How does a binder hold a surface that is acidic and greasy at once? That is the problem posed here by a HicB-like antitoxin domain from Exiguobacterium. Glutamates line part of the site, methionines and valines sit among them, and a binder must satisfy both. The binder is a nanobody, a single antibody domain that reaches its target mainly through three loops, CDR1, CDR2 and CDR3.

No measured affinities stand behind what follows; the structures and the outcomes alike are computed predictions.

Target sequence: MQKFKYYAVITPDLEDGGFLVRFPDLENVYTEGETLLESVKHAEEVLESMLEVMIDYNDEFSPPSPVSEITIAEGESLVAVEVNVTPKGTTGDFRR

Starting nanobody: EVQLVESGGGLVQAGGSLRLSCVASGITISSNFLAWYRQPPGNERDWVATIYRKTTMYADSVKGRFTVSRDNAKNTLYLQMNSLEPEDTATYYCWDRRNRIWGQGTLVTVSS

Here is the predicted structure of the unmutated complex.
């Protein structure tokens, strides 16, 4: 099991309602939620799941940026998201 | 009992297309983190694509050629495979992370 911590940026979706979630360091990892709290929960789920996949596949992905390098716009929220990933543990009996 | 059942595999010529299906029973997959993996003959299982809510992600080797999608009414995950190459030859599996279950696999053979 390995711990990962990335910053997510959560933006109100003024056109469709709810909130959009992006990870500045992981450009193809994103999600959404109806409320801010739901968005944080979805951010945790998607981050853990996508890191698990990328690690199991030996895909390259950026390390987390320090908070000082992350710029957010007015109205956006910056959230630290910590997850635990077990390399190849989720596939159990089929790997190897 | 909870099951994922893949279908749609077969023999296809290089440059051809196939659509794989993964039908879920005993569970609802409408918002789950779902993935396609493949196992080439004599090799380890490699990741192909994922879908989670509105997010899709692909392995570099299949980007632009493969599309993952989901039909919630049919409780079914799809993999559309275009411009197939012999290197795509493998048994293809679907995987539901929430329930930690795999399908039985469907064989795709791409001939040159």
């Amino acid at each position: 099991m390995q711990k990962f911590k990335y910053y997510a940026v959560i933006t109100p979706d003024l056109e469709d309602g709810g909130f959009l979630v992006r990870f500045p360091d992981l450009e193809n990892v994103y999600t959404e939620g109806e409320t801010l709290l739901e968005s944080v929960k979805h951010a945790e789920e998607v981050l853990e799941s996508m890191l698990e996949v990328m690690i199991d596949y030996n895909d390259e992905f950026s390390p987390p940026s320090p908070v000082s390098e992350i710029t957010i716009a007015e109205g956006e929220s910056l959230v630290a998201v910590e997850v635990n990933v077990t390399p190849k543990g989720t596939t159990g009996d089929f790997r190897r | 009992e909870v099951q994922l059942v893949e279908s749609g595999g077969g023999l296809v010529q290089a440059g051809g297309s196939l659509r794989l299906s993964c039908v879920a029973s005993g569970i609802t997959i409408s918002s789950n983190f779902l993935a396609w993996y493949r196992q080439p003959p004599g090799n380890e299982r490699d990741w192909v694509a994922t879908i989670y809510r509105k997010t899709t992600m692909y392995a570099d080797s299949v980007k632009g050629r493969f599309t993952v999608s989901r039909d919630n009414a049919k409780n079914t995950l799809y993999l559309q495979m275009n411009s197939l190459e012999p290197e795509d030859t493998a048994t293809y599996y679907c995987w539901d992370r929430r329930n930690r279950i795999w399908g039985q696999g469907t064989l795709v053979t791409v001939s040159s």

Residues are counted straight along each chain, not by an antibody numbering scheme. On the target, one helix supplies H42, E45, V46, E48, S49, M50, E52, V53 and M54. A neighboring strand adds Y30, T31 and E32, and a loop adds G89, T90 and T91. The starting nanobody is the first reference. Its modelled placement on the target is too uncertain to read contacts from.

## Trial 1: F to W at position 33

Position 33 lies in CDR1, and what F33 touches is unknown. How is predicted binding affected by F to W here, one large aromatic for a larger one?

Negatively: the variant is predicted to bind worse, and the reference stays. W33 gives no dependable placement either, so the contacts cannot explain the result. Extra bulk may be unwelcome here.

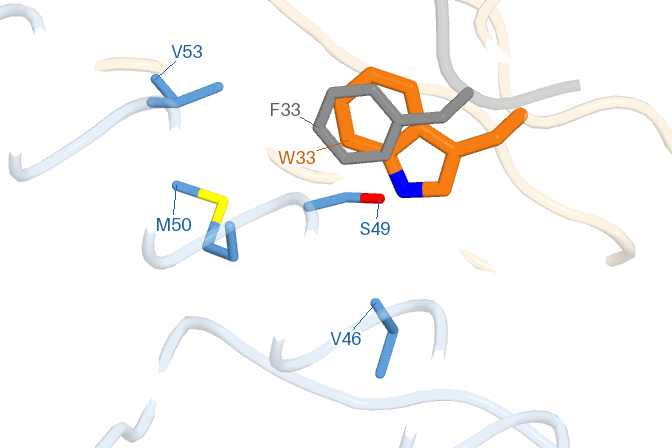
Close-up of F to W at binder position 33, with the old side chain gray, the new one orange and target residues V46, S49, M50 and V53 blue. Here and below, any dashes link polar atoms that lie close in one sampled model; the discussion ignores those that don't recur across predictions.

## Trial 2: F to T at position 33

Now take the same F33 in the other direction, to something small and polar. Were the binder to carry F to T at position 33, how would it fare against the reference?

Likely better, and T33 is carried forward. The model now settles on a placement in which T33 hydrogen-bonds to the target's S49 and rests against it. A small polar side chain plausibly suits a polar neighbor like serine better than a bulky aromatic does.

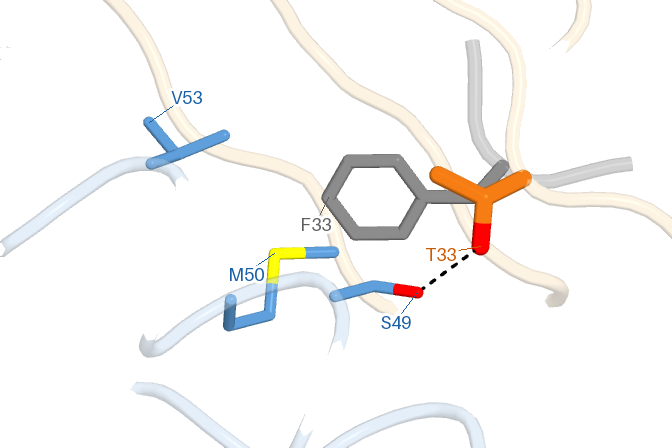
Close-up of F to T at binder position 33, with target residues S49, M50 and V53.

## Trial 3: Y to F at position 52

In CDR2, Y52 hydrogen-bonds to the target's E45 and lies against E45 and V46. How should the Y to F variant be ranked against the reference in predicted binding?

Below it, so Y52 stays. F52 still lies against E45 and V46, and adds T31 and H42. But phenylalanine has no hydroxyl, so the hydrogen bond to E45 goes. T33 bonds to E45 instead of S49, and K54 loses a backbone hydrogen bond to Y30. In this setting, the lost polar contacts may outweigh the added packing.

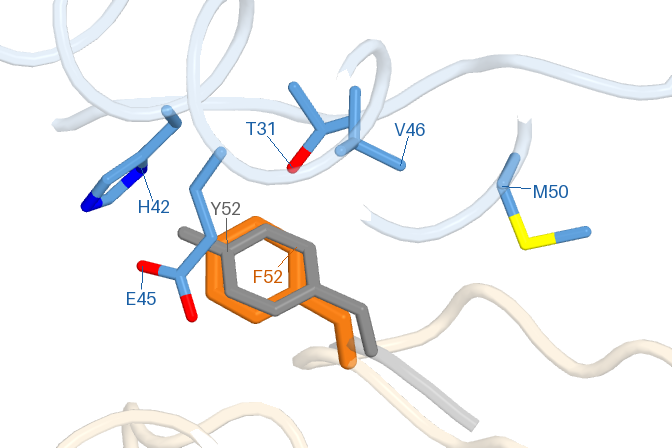
Close-up of Y to F at binder position 52, with target residues T31, H42, E45, V46 and M50.

## Trial 4: R to Y at position 97

R97, in CDR3, forms salt bridges with the target's E48 and E52 and packs against E48. True or false: the R to Y variant would outperform the reference in predicted binding?

False; it is predicted to do far worse, and R97 stays. No reliable placement remains for Y97. Tyrosine carries no positive charge to answer the two glutamates, which is a likely reason.

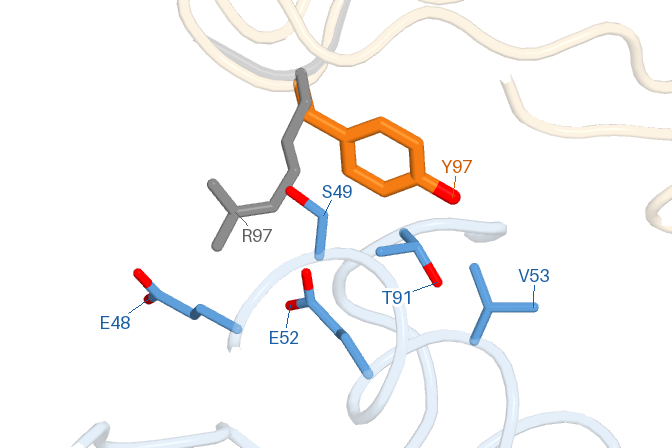
Close-up of R to Y at binder position 97, the variant laid onto the earlier design's pose, with target residues E48, S49, E52, V53 and T91.

## Trial 5: R to H at position 53

R53, in CDR2, hydrogen-bonds to the target's H42 and rests against it. How is predicted binding affected by R to H?

Negatively, and the reference keeps R53. H53 still rests against H42, but its hydrogen bond now goes to T31. Nearby, K54 loses its contact with E32, while M57 gains one with V53. Histidine is shorter and less reliably charged than arginine, which may suit this acidic neighborhood less well.

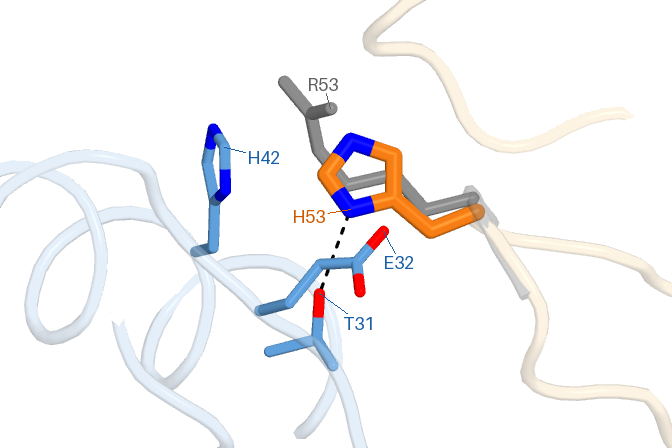
Close-up of R to H at binder position 53, with target residues T31, E32 and H42.

## Trial 6: S to Y at position 31

S31, in CDR1, makes only marginal contact with the target's E45. Were the binder to carry S to Y at position 31, how would it fare against the reference?

Likely far worse, so S31 stays. The variant has no trustworthy placement, and S31 had little contact to lose, so the contacts leave the drop unexplained. Tyrosine's much greater size is one possible cause.

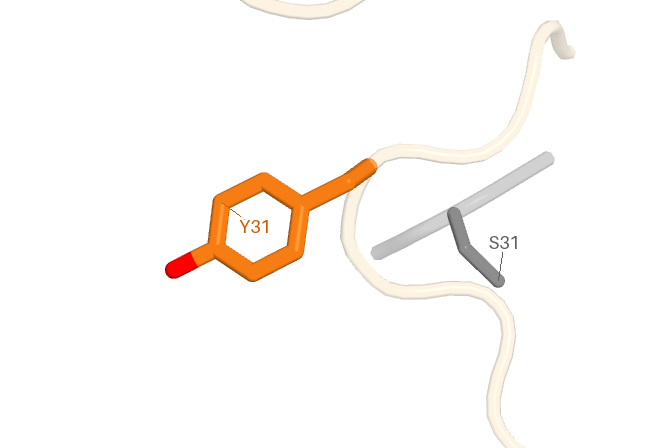
Close-up of S to Y at binder position 31, where no target residue is close enough to be drawn.

## Trial 7: I to E at position 51 and T to S at position 55

Two CDR2 substitutions arrive together. I51 only grazes the target's M50. T55 hydrogen-bonds to the backbone of Y30 and packs against V46 and M50. How should the double variant be ranked against the reference in predicted binding?

Above it, and both substitutions are carried forward. E51 still only grazes M50. S55 bonds to the backbone of N28 and Y30 and packs on Y30, giving up V46 and M50. Elsewhere, R97 gains a salt bridge with E45, and T33 a hydrogen bond to it, while Y52 loses its own. Which substitution deserves the credit cannot be told from this trial.

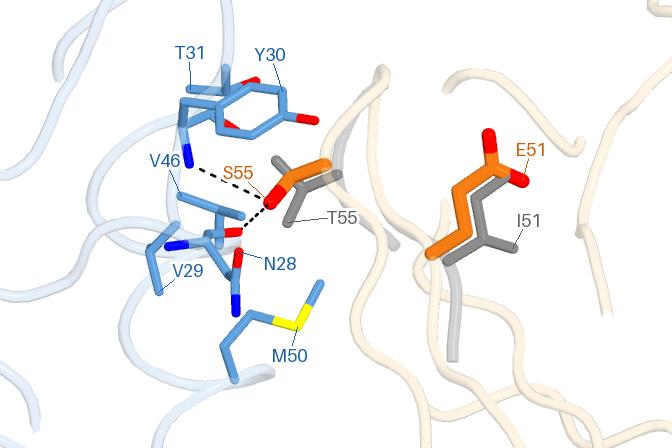
Close-up of I to E at binder position 51 and T to S at position 55, with target residues N28, V29, Y30, T31, V46 and M50.

## Trial 8: R to H at position 97

R97 now bridges to three target glutamates, E45, E48 and E52, and packs against E48 and S49. True or false: the R to H variant would outperform the reference in predicted binding?

False; it is predicted to fall far below, and R97 stays. H97 keeps contact with S49 and hydrogen-bonds to E52, but all three salt bridges disappear. Histidine is usually mostly uncharged near neutral pH, so one hydrogen bond probably cannot make up for the lost charge pairing.

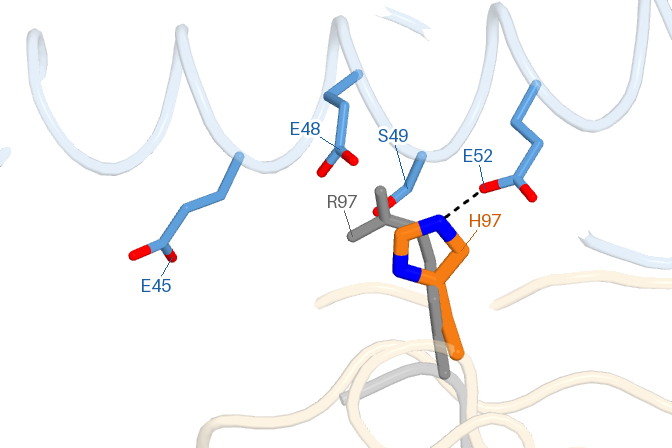
Close-up of R to H at binder position 97, with target residues E45, E48, S49 and E52.

## Trial 9: M to Q at position 57

M57, at the far end of CDR2, packs against two target methionines, M50 and M54. How is predicted binding affected by M to Q?

Strongly negatively, and M57 stays. The model finds no dependable placement for Q57. Glutamine is similar in length but polar, so it probably makes a poorer partner for this greasy patch.

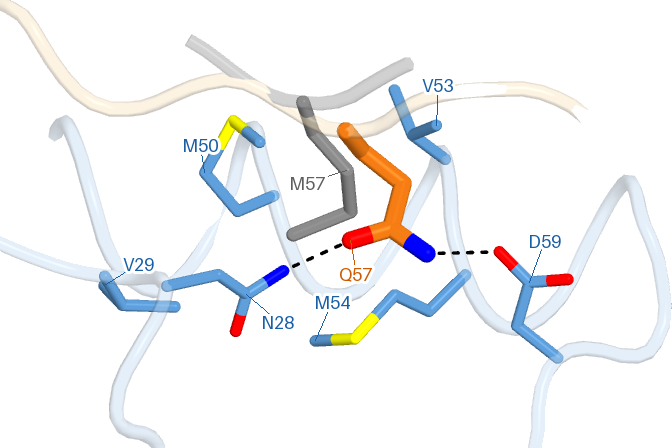
Close-up of M to Q at binder position 57, with target residues N28, V29, M50, V53, M54 and D59.

## Trial 10: Y to F at position 52

The earlier substitution returns in a changed setting, with E51 and S55 nearby. Y52 now packs against the target's H42, E45 and V46, with no hydrogen bond to E45. Were the binder to carry Y to F here, how would it fare against the reference?

Likely far worse, so Y52 stays. This time there was no hydrogen bond to E45 to lose, and F52 has no reliable placement from which to read a cause. The contacts do not explain the drop.

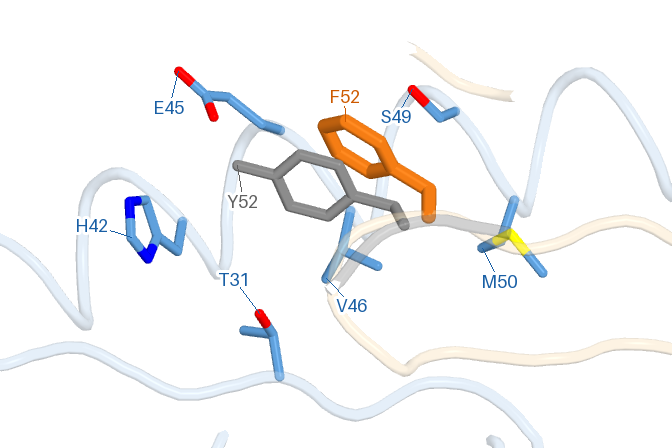
Close-up of Y to F at binder position 52, with target residues T31, H42, E45, V46, S49 and M50.

## Trial 11: R to H at position 53

R53 now forms a salt bridge with the target's E32, besides hydrogen-bonding to H42 and packing on it. How should the R to H variant be ranked against the reference in predicted binding?

Far below it, so R53 stays. H53 touches only T31, and in CDR3, R100 loses a salt bridge with E52. The drop is larger than when this substitution was first tried, perhaps because R53 now has a charge pairing to lose.

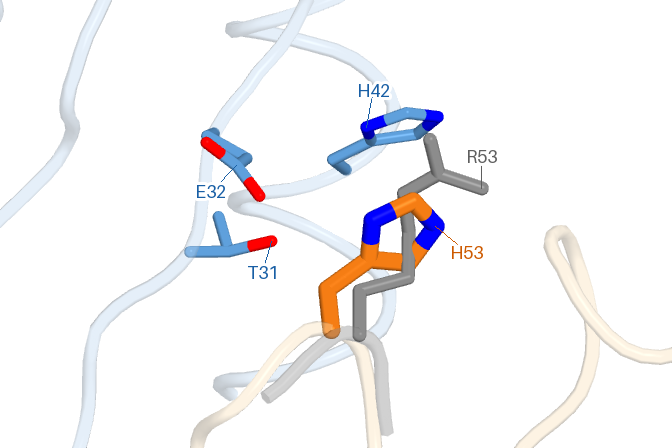
Close-up of R to H at binder position 53, with target residues T31, E32 and H42.

## Trial 12: T to N at position 50

T50, at the start of CDR2, packs against the target's M50. True or false: the T to N variant would outperform the reference in predicted binding?

False; it is predicted to do far worse, and T50 stays. N50 has no trustworthy placement. Asparagine swaps threonine's methyl group for a polar amide, plausibly a poorer match for methionine.

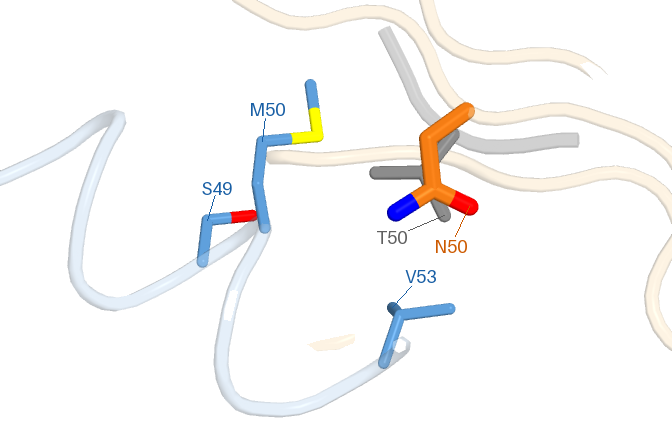
Close-up of T to N at binder position 50, with target residues S49, M50 and V53.

## Trial 13: Y to V at position 52

Y52 still packs against the target's H42, E45 and V46. How is predicted binding affected by Y to V, which removes the ring altogether?

Strongly negatively, and Y52 stays. V52 gives no dependable placement. Valine is much smaller, so it probably cannot cover all three residues.

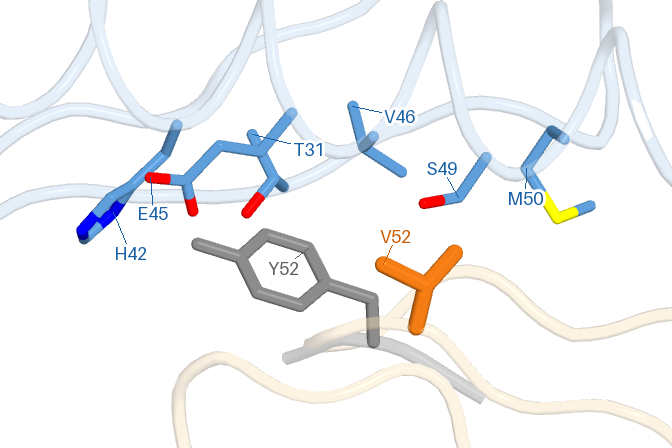
Close-up of Y to V at binder position 52, with target residues T31, H42, E45, V46, S49 and M50.

## Trial 14: R to Q at position 97

R97 still bridges to the target's E45, E48 and E52. Were the binder to carry R to Q, polar but neutral, how would it fare against the reference?

Likely far worse, so R97 stays. Q97 has no reliable placement. Like the tyrosine and histidine tried before it, glutamine cannot supply arginine's lasting positive charge.

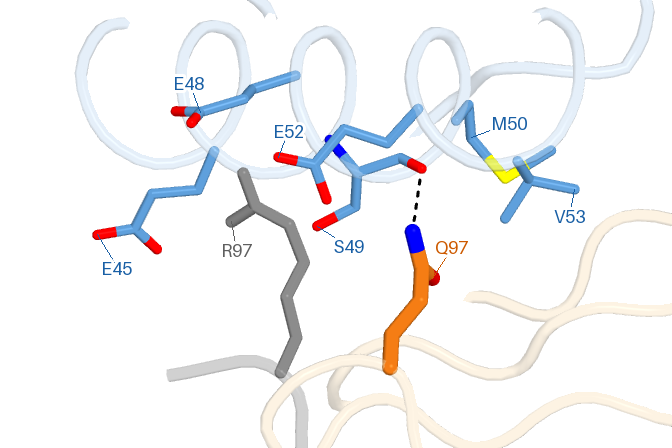
Close-up of R to Q at binder position 97, with target residues E45, E48, S49, M50, E52 and V53.

## Trial 15: S to T at position 55

S55 hydrogen-bonds to the backbone of the target's N28 and Y30 and packs on Y30. How should the S to T variant, with E51 kept, be ranked against the reference in predicted binding?

Above it, and T55 is carried forward. T55 keeps the bond to Y30's backbone, gives up N28's, and packs against V46 and M50 again. Threonine's extra methyl group probably helps there. Something else follows: this reference differs from the one before the double substitution only by E51, and it ranks higher. The earlier gain therefore seems to belong to E51, though its contacts do not show why.

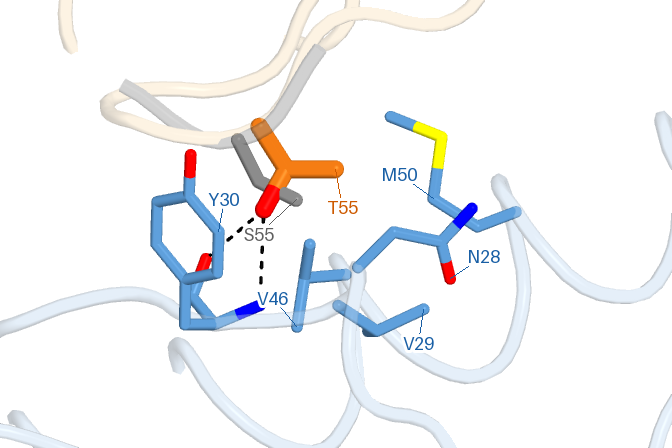
Close-up of S to T at binder position 55, with target residues N28, V29, Y30, V46 and M50.

## Trial 16: T to N at position 50

With T55 back, T50 packs against the target's V53 as well as M50. True or false: the T to N variant would now outperform the reference in predicted binding?

False; it is again predicted to do far worse, and T50 stays. N50 has no dependable placement here either. A polar amide facing two hydrophobic residues remains the likely difficulty.

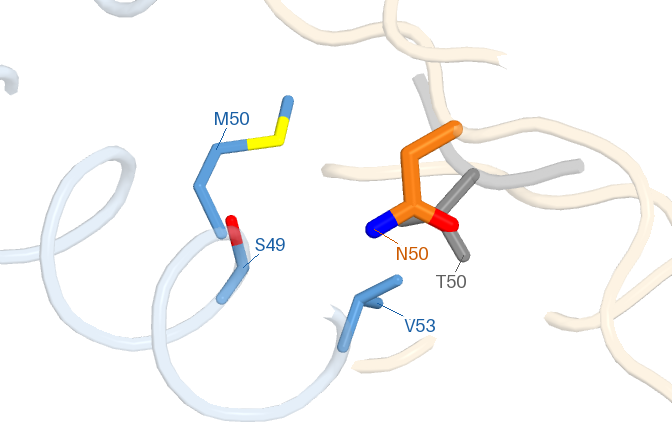
Close-up of T to N at binder position 50, with target residues S49, M50 and V53.

## Trial 17: Y to F at position 52

E51 and T55 now stand together around Y52, which packs on the target's H42, E45 and V46 without a hydrogen bond. How is predicted binding affected by Y to F in this setting?

Positively, and F52 is carried forward. It keeps all three packing contacts, and W102 gains one with T91. With no hydrogen bond at stake, the hydroxyl may be dispensable. That cannot be the whole story, since the same was true beside S55, where F52 did far worse.

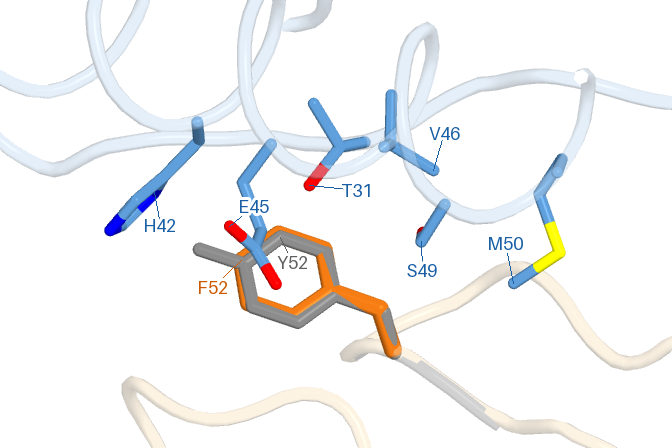
Close-up of Y to F at binder position 52, with target residues T31, H42, E45, V46, S49 and M50.

## What this target wants from a binder

The last reference is the overall best. It carries T33, E51 and F52, and is predicted to bind far better than the starting nanobody, through an interface modelled with moderate confidence.

Best design: EVQLVESGGGLVQAGGSLRLSCVASGITISSNTLAWYRQPPGNERDWVATEFRKTTMYADSVKGRFTVSRDNAKNTLYLQMNSLEPEDTATYYCWDRRNRIWGQGTLVTVSS

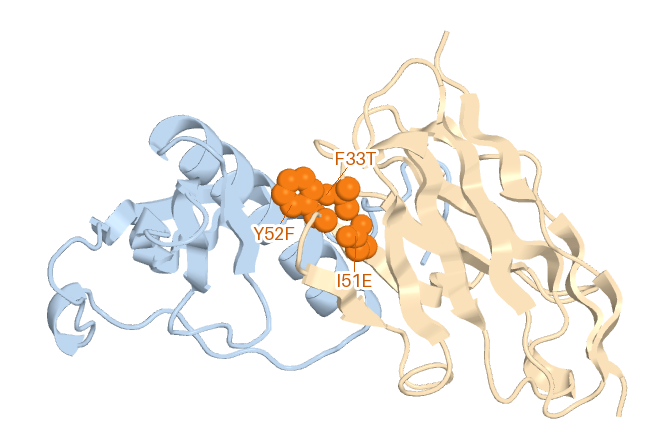
The whole complex, with the target pale blue, the binder pale orange, and the side chains that differ from the start shown as orange spheres.

What do the predictions favor? First, positive charge facing the acidic helix. Arginine at position 97 pairs with E45, E48 and E52, and tyrosine, histidine and glutamine all fail there. Arginine at position 53 serves E32 and H42, and histidine falls short both times.

Second, a hydrophobic side chain over the greasy patch. M57 meets M50, V53 and M54, and glutamine does poorly in its place. T50 meets M50 and V53, and asparagine fails there twice.

Third, careful sizing. At position 33, small, polar threonine is favored over phenylalanine and tryptophan. At position 31, serine is favored over bulky tyrosine. At position 55, threonine is favored over serine when E51 is present.

Position 52 needs an aromatic ring more than valine's small side chain, but the choice between tyrosine and phenylalanine depends on the neighbors: phenylalanine is favored only with E51 and T55 together. Glutamate at 51 appears to help, for reasons the contacts leave open.

What should be avoided, then? Neutral replacements for the key arginines, polar amides against the methionines, and the assumption that a substitution rejected once will be rejected in every setting.